# A nanobody against a CBS domain-containing protein

The target is a CBS domain-containing protein from Bacteroidota.

Target sequence: MNFTPKRVLENPHDVKPYPSVEQYMTKQLIVFTPEQNIEEAMEVLVEKKISGAPVVNEDGDLVGMLSEKDCLHVILESRYLNYPASQGKVRDYMTKAVSSISSDKDVVEVAMLFENSSFRRYPITKNGKLIGQVSRRDILRAAVDLSSTTW

Starting nanobody, numbered sequentially like the target: QVQLQQSGGGLVQAGGSLRLSCAASGRTSDIYAVGWFRQAPGKEREFVGGIFWSDGSTTYADSVRGRFTISRDDAKATVYLQMNSLKPEDTAVYYCATTSYYSRNLGGIPYSIWGQGTQVTVSS

Modelled complex:
Amino acid sequence: MNFTPKRVLENPHDVKPYPSVEQYMTKQLIVFTPEQNIEEAMEVLVEKKISGAPVVNEDGDLVGMLSEKDCLHVILESRYLNYPASQGKVRDYMTKAVSSISSDKDVVEVAMLFENSSFRRYPITKNGKLIGQVSRRDILRAAVDLSSTTW
Amino acid sequence: QVQLQQSGGGLVQAGGSLRLSCAASGRTSDIYAVGWFRQAPGKEREFVGGIFWSDGSTTYADSVRGRFTISRDDAKATVYLQMNSLKPEDTAVYYCATTSYYSRNLGGIPYSIWGQGTQVTVSS
Repeated sequence: MNFTPKRVLENPHDVKPYPSVEQYMTKQLIVFTPEQNIEEAMEVLVEKKISGAPVVNEDGDLVGMLSEKDCLHVILESRYLNYPASQGKVRDYMTKAVSSISSDKDVVEVAMLFENSSFRRYPITKNGKLIGQVSRRDILRAAVDLSSTTW
Repeated sequence: QVQLQQSGGGLVQAGGSLRLSCAASGRTSDIYAVGWFRQAPGKEREFVGGIFWSDGSTTYADSVRGRFTISRDDAKATVYLQMNSLKPEDTAVYYCATTSYYSRNLGGIPYSIWGQGTQVTVSS
């Protein structure tokens, strides 16, 4: 008797696109550089109460991630392995294989990535350049905003 | 978004002083730091010094430490580079730039918004 309205099944003229991840990402980031002293980087992680941060070069390329786990290797090498603890650099300890998200993803695509991974956050890149970071909380905020739309 | 307008500069004799200005307008709440850079002809751009937007703390390249001072006028959203005891080696185009990134290595991070540049020429 009653038809289901076609508006959700039609072309995009009837449905607004999902917001870009850029709309919800954090643009003001704590970052490290590859040449930065590793002990200084450890102080920043402790002071800022963060578990890790992206490593970026002067050109803006995302070249790694430095985590508190990476930094614990510094302590183990210097104290228990009798390894010289002098002037180590972030590049010597950082994780180079970084999982990042392209800036052209929408918030639903990013939500699906979080559902299928253990990562709590992803760096966002555009043409290999770091432009921001997104967390599960950012995506939750997007979901709340979408659910507040009524018809 | 942030826009930067530079002013100051010019010709000065060695030993003299100049003051450069970098006025920020627009979405200045996105600024973590302002950096000063310079580029001499045929040379790579080099970091001169920077100032953190929130607390006004500063850092300087070794080549200018003790001679250059960076300051900020909060009311005008303007950053200044006071250059004293100028040397011919200081001759360059000077740029201010902003970053939304926090790092203790202000010279090694990317800057996204750049001023137009101001020529400084120091004669012997």

All structures and effects on binding described here are computed predictions, not measurements.

## CDR3 along the target's strand

The first step is S103N, in the binder's CDR3. Relative to the starting design, it is predicted to strengthen the association with the target. Ser103 only grazes the target's Val31, Thr33 and Gln36, whereas Asn103 hydrogen bonds to the Val31 backbone and to Gln36. The longer amide, both donor and acceptor, seems to reach partners that the hydroxyl misses. Elsewhere, the binder's Ile31 gains a backbone hydrogen bond to the target's Gln28, while binder residues Asn105 and Gly108 lose their bonds to Thr33 and Glu58. S103N is carried forward.

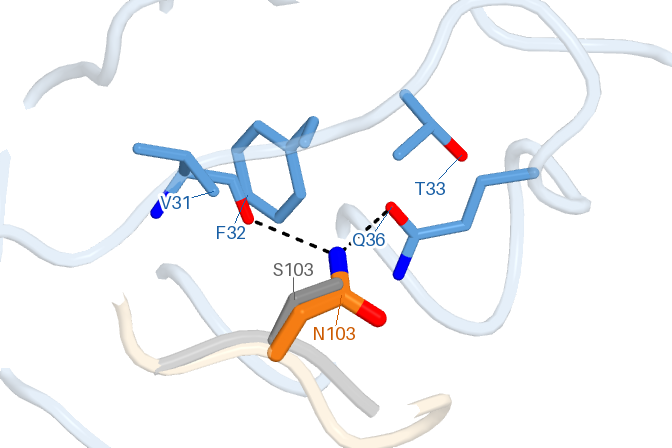
S103N beside the target's Val31, Thr33 and Gln36, with the old side chain gray, the new one orange and target residues blue. In every panel, a dashed line is a polar contact in that particular model; the description keeps to bonds found in a majority of the models.

With Y102W and P110Y in place, the binder is predicted to fall far short of the best design so far. Its Tyr102 pairs backbone to backbone with the target's Leu29 and Val31 and rests against Ile30 and Lys48, while its Pro110 lies on Val56 and Gly60. The variant has no reliable pose. Both replacements add bulk, but this step cannot apportion the blame.

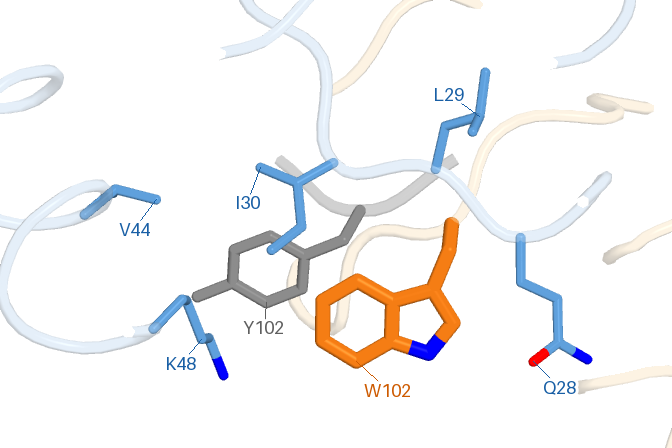
Y102W near the target's Leu29, Ile30, Val44 and Lys48.

## The charged contacts and their neighbors

With D30N, in CDR1, the modelled association deteriorates sharply. The binder's Asp30 forms a salt bridge with the target's Lys27, and asparagine keeps the shape but removes the charge. Losing that attraction may matter, though the variant cannot be placed well enough to tell.

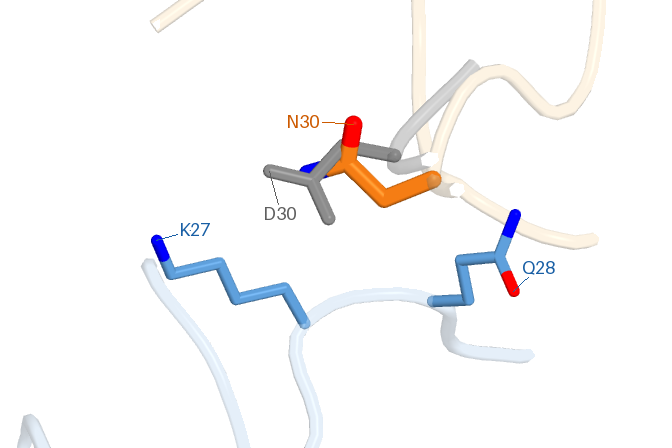
D30N, overlaid on the earlier design's pose, near the target's Lys27 and Gln28.

The next step, R104N, gives a much worse predicted binder. Arg104 of CDR3 lies along a target helix, against Glu40 and Val44, and forms salt bridges with Glu43 and Glu47. Short, neutral Asn104 makes no stable contact, and the binder's Ile31 also loses its bond to Gln28. This acidic surface appears to call for reach and positive charge.

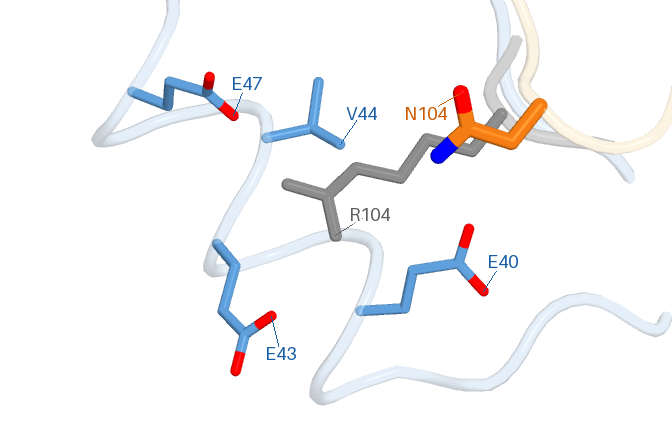
R104N facing the target's Glu40, Glu43, Val44 and Glu47.

In the variant combining Y102P and R104N, predicted recognition is far poorer than in the best design so far. No dependable pose emerges. Besides giving up the arginine, the binder acquires a proline, which has no backbone NH to offer the target's strand. R104N is already costly alone, so the proline's share is unknown.

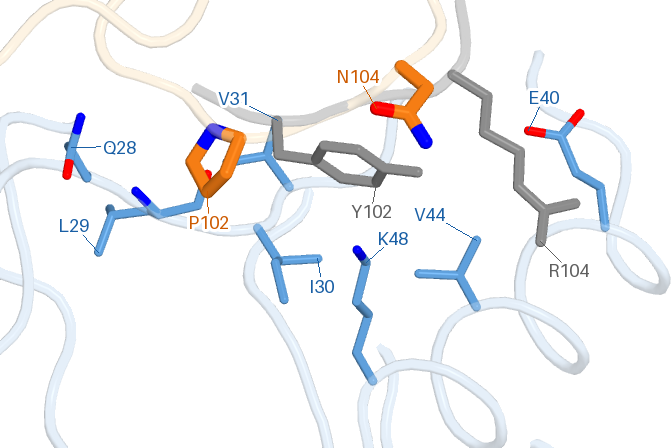
Y102P and R104N, overlaid on the earlier design's pose, near the target's Leu29, Val31, Glu40 and Val44.

S29D and R104H, applied together, yield a looser binder in the prediction. In CDR1, Asp29 keeps the backbone hydrogen bond that Ser29 makes to the target's Gln28. His104, shorter than arginine and mostly neutral, merely brushes Glu40 and forms neither salt bridge, which is the likelier cause. The binder's Tyr102 also trades its contact with Lys48 for one with Gln28.

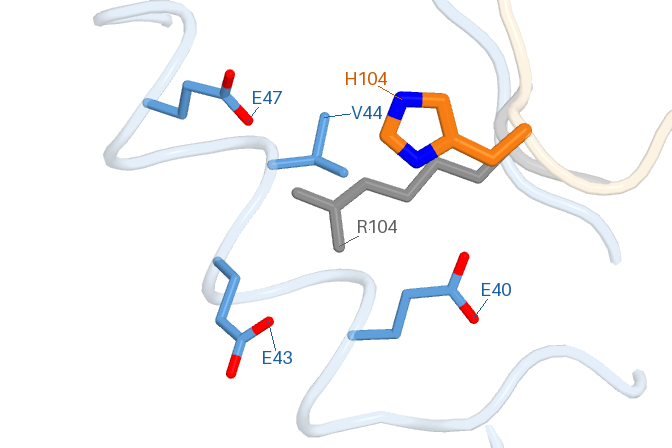
R104H beside the target's Glu40, Glu43, Val44 and Glu47.

## The CDR3 contact surface and its surroundings

Relative to the best design so far, F52R with N103S greatly weakens the predicted association. Position 52, in CDR2, makes no lasting target contact as either residue. The restored Ser103 gives up both asparagine hydrogen bonds and only skims the target's Val31. That fits the first step, although an indirect effect of Arg52 cannot be excluded.

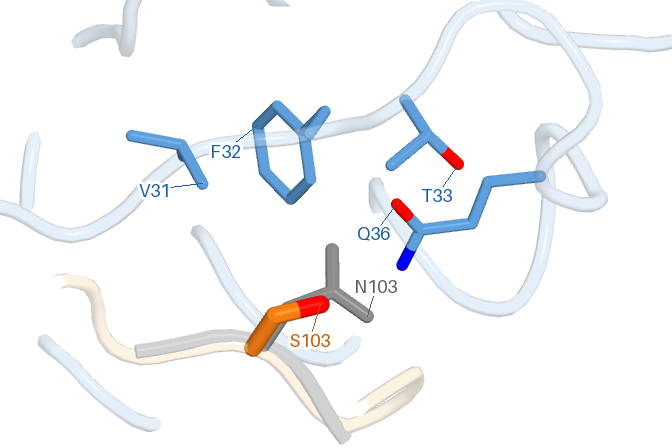
N103S beside the target's Val31, Thr33 and Gln36.

With G108H and P110L in place, the binder is expected to underperform the best design so far by a wide margin. Its Gly108 sits lightly by the target's Thr33 and Glu58, and its Pro110 covers Val56 and Gly60. The variant lacks a trustworthy pose. Both pairs that replace Pro110 fare badly, hinting that the compact, rigid ring is useful, but neither isolates it.

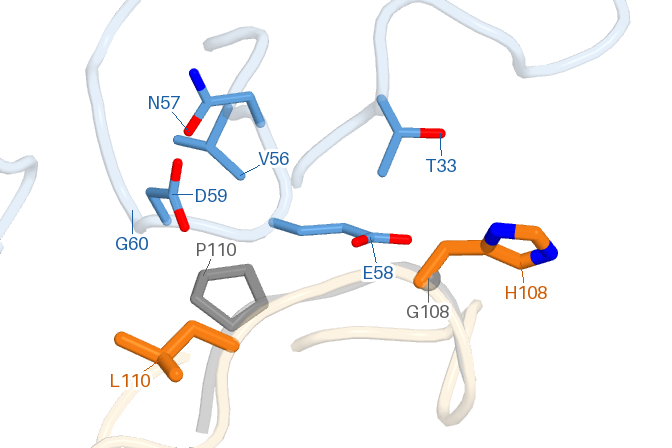
G108H and P110L, overlaid on the earlier design's pose, near the target's Thr33, Val56, Glu58 and Gly60.

With Y102W alone, the computed association deteriorates. Trp102 retains the tyrosine's backbone bonds and packing and also reaches the target's Val44. However, the binder's Arg104 loses Val44 and its Ser100 stops packing against Gln28, so the larger ring may crowd its neighbors. The loss is smaller than with P110Y added, suggesting that P110Y carries a cost of its own there.

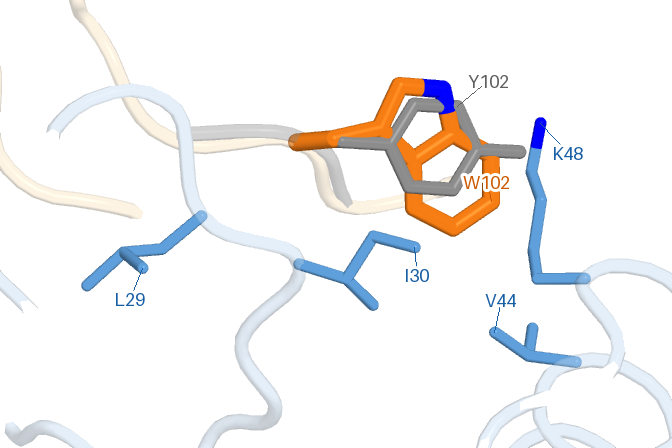
Y102W among the target's Leu29, Ile30, Val44 and Lys48.

Y101L with N103S gives a much worse predicted binder. Tyr101 of CDR3 covers the target's hydrophobic Leu29, Val31 and Leu130 and hydrogen bonds to the Leu130 backbone. Leu101 keeps the first two contacts but no longer reaches Leu130. Ser103 touches Val31 without either hydrogen bond, though the binder's Asn105 regains Thr33. Either mutation could contribute to the loss.

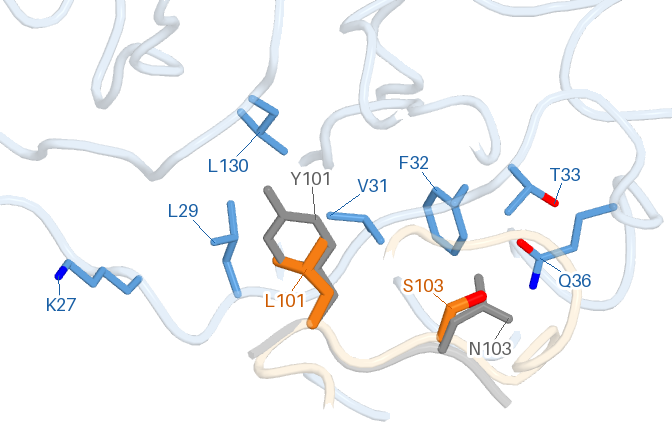
Y101L and N103S near the target's Leu29, Val31, Gln36 and Leu130.

In the R104H variant, modelled recognition is poorer than in the best design so far. His104 holds no steady contact with the target's helix, and the binder's Ser100 and Ile31 lose backbone bonds to Leu29 and Gln28. Histidine is thus unfavorable even without S29D, again pointing to the arginine's salt bridges. The contacts do not explain why it costs less than asparagine.

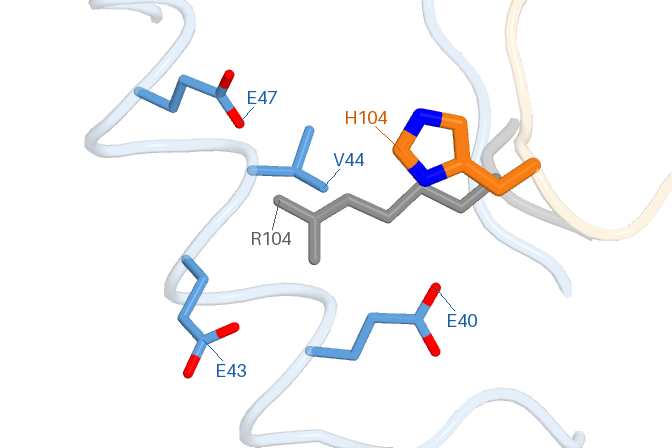
R104H facing the target's Glu40, Glu43, Val44 and Glu47.

## Where CDR1 and CDR3 meet the target together

S29A and Y102N, applied to this binder, yield a looser predicted complex. Ala29 preserves the backbone bond to the target's Gln28. Asn102 keeps the strand pairing and the Ile30 contact but falls short of Lys48, and the binder's Arg104 loses Glu40 and its salt bridge to Glu43. The tyrosine ring may help seat the loop, though its removal is not tested alone.

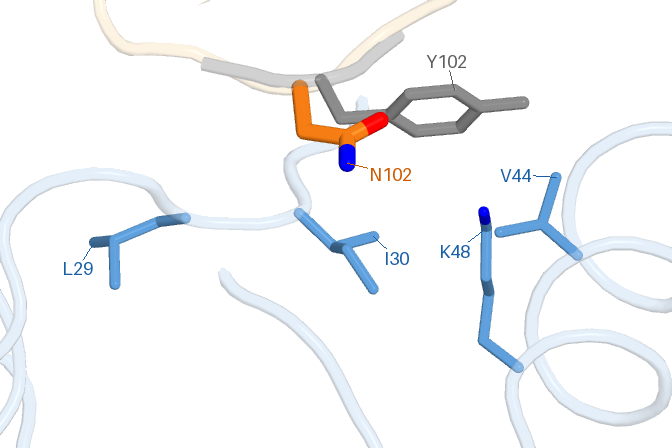
Y102N near the target's Leu29, Ile30, Val44 and Lys48.

Relative to the best design so far, D30T with Y102F weakens the predicted association. Thr30 exchanges the salt bridge to the target's Lys27 for a backbone hydrogen bond to Gln28, while the binder's Ser29 and Ile31 lose theirs. Phe102 stays paired with the strand but leans on Gln28, Leu29 and Ile30, leaving Lys48. Either change may be responsible. Since a pose survives here, the missing charge alone does not explain the severity of D30N.

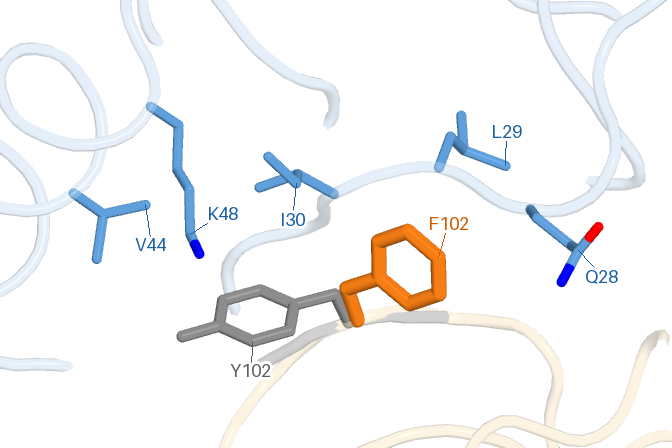
Y102F beside the target's Gln28, Leu29, Ile30 and Lys48.

With N103S and I109V in place, the binder is predicted to trail the best design so far badly. The pair removes the amide that bonds to the target's Val31 and Gln36 and trims Ile109, a CDR3 residue in faint contact with Val31 and Thr33. No convincing pose results. Every return to Ser103 has fared poorly, although always alongside another mutation.

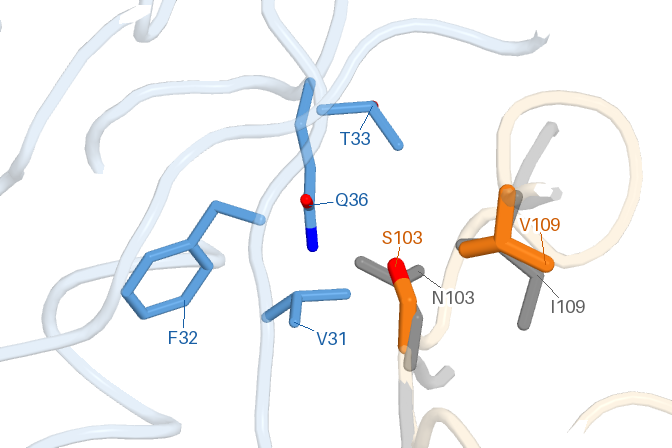
N103S and I109V near the target's Val31, Thr33 and Gln36.

With Y32N and Y101F, the predicted association improves. In CDR1, Tyr32 lies against the target's Gln28, which Asn32 scarcely touches. Phe101 gives up the hydrogen bond to the Leu130 backbone but keeps Leu29, Val31 and Leu130 covered and adds Val56. A plain aromatic ring plausibly suits this hydrophobic patch, yet the gain cannot be assigned to one mutation. Both are carried forward.

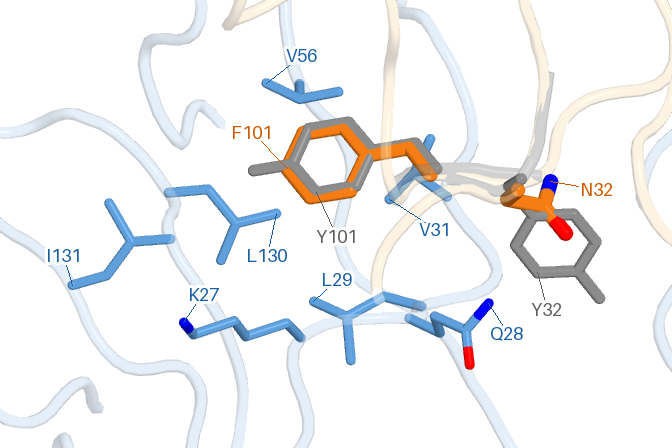
Y32N and Y101F near the target's Gln28, Leu29, Val31, Val56 and Leu130.

## The polar contacts around the strand

S100A with N103R gives a much worse predicted binder. Ser100 of CDR3 hydrogen bonds to the target's Lys27 backbone, nestles against Lys27 and Gln28, and pairs with Leu29. Alanine lacks its hydroxyl, and arginine is probably too long for the space that Asn103 occupies by Val31 and Gln36. With no credible pose for the variant, both explanations remain tentative.

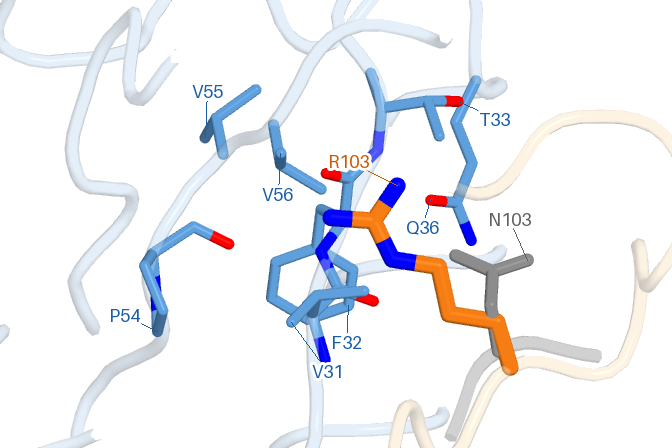
N103R, overlaid on the earlier design's pose, near the target's Val31, Thr33 and Gln36.

In the variant with N32T and G108K, predicted recognition is improved over the best design so far. Thr32 turns a glancing contact with the target's Gln28 into a hydrogen bond. Lys108 forms a salt bridge with Glu58, which glycine only approached. Each supplies a complementary partner to a polar loop residue, so either or both may help, and both are kept.

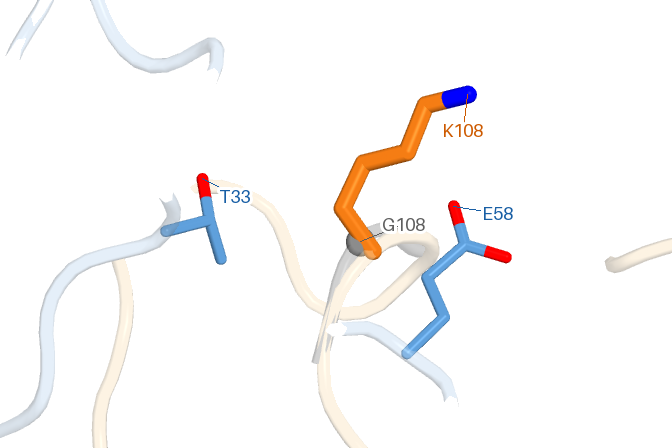
G108K beside the target's Thr33 and Glu58.

N103Q, applied to this binder, yields a far looser predicted complex. Gln103 still hydrogen bonds to the target's Gln36 but loses the bond to the Val31 backbone. The amide is the same and only one methylene is added, so the site appears to demand a precise length. Asn103 stays.

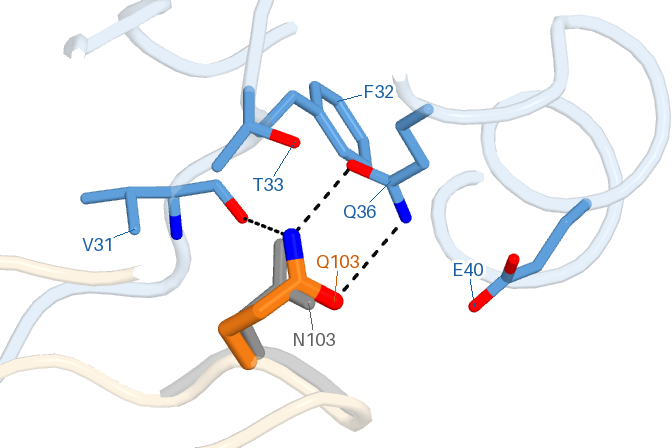
N103Q beside the target's Val31, Thr33, Gln36 and Glu40.

## What the target asks of a binder

The best design overall carries Y32T, Y101F, S103N and G108K. It is predicted to bind far better than the starting nanobody, with a confidently modelled interface.

Final sequence: QVQLQQSGGGLVQAGGSLRLSCAASGRTSDITAVGWFRQAPGKEREFVGGIFWSDGSTTYADSVRGRFTISRDDAKATVYLQMNSLKPEDTAVYYCATTSFYNRNLGKIPYSIWGQGTQVTVSS

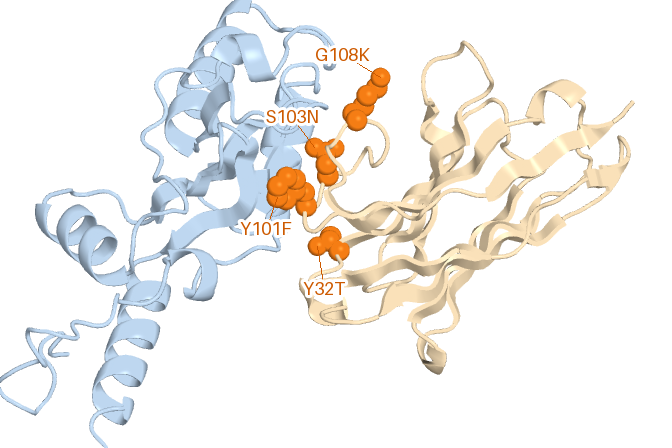
The final complex, with the target pale blue, the binder pale orange and the side chains that differ from the start as orange spheres.

The predictions favor a CDR3 whose residues 100 and 102 pair with the target's backbone at Leu29 and Val31. The clearest side-chain preferences are asparagine at 103, sized to reach both Val31 and Gln36, arginine at 104 for Glu43 and Glu47, and tyrosine at 102 against Ile30 and Lys48. In CDR1, they favor aspartate at 30, opposite the target's Lys27.

Other preferences rest on paired mutations. On the binder, these are phenylalanine at 101 over the hydrophobic patch, threonine at 32 for Gln28, lysine at 108 for Glu58, and retention of Ser100 and Pro110. The predictions argue against shorter or longer residues at 103, short neutral ones at 104, asparagine at 30, tryptophan at 102 and, less certainly, extra bulk at 110.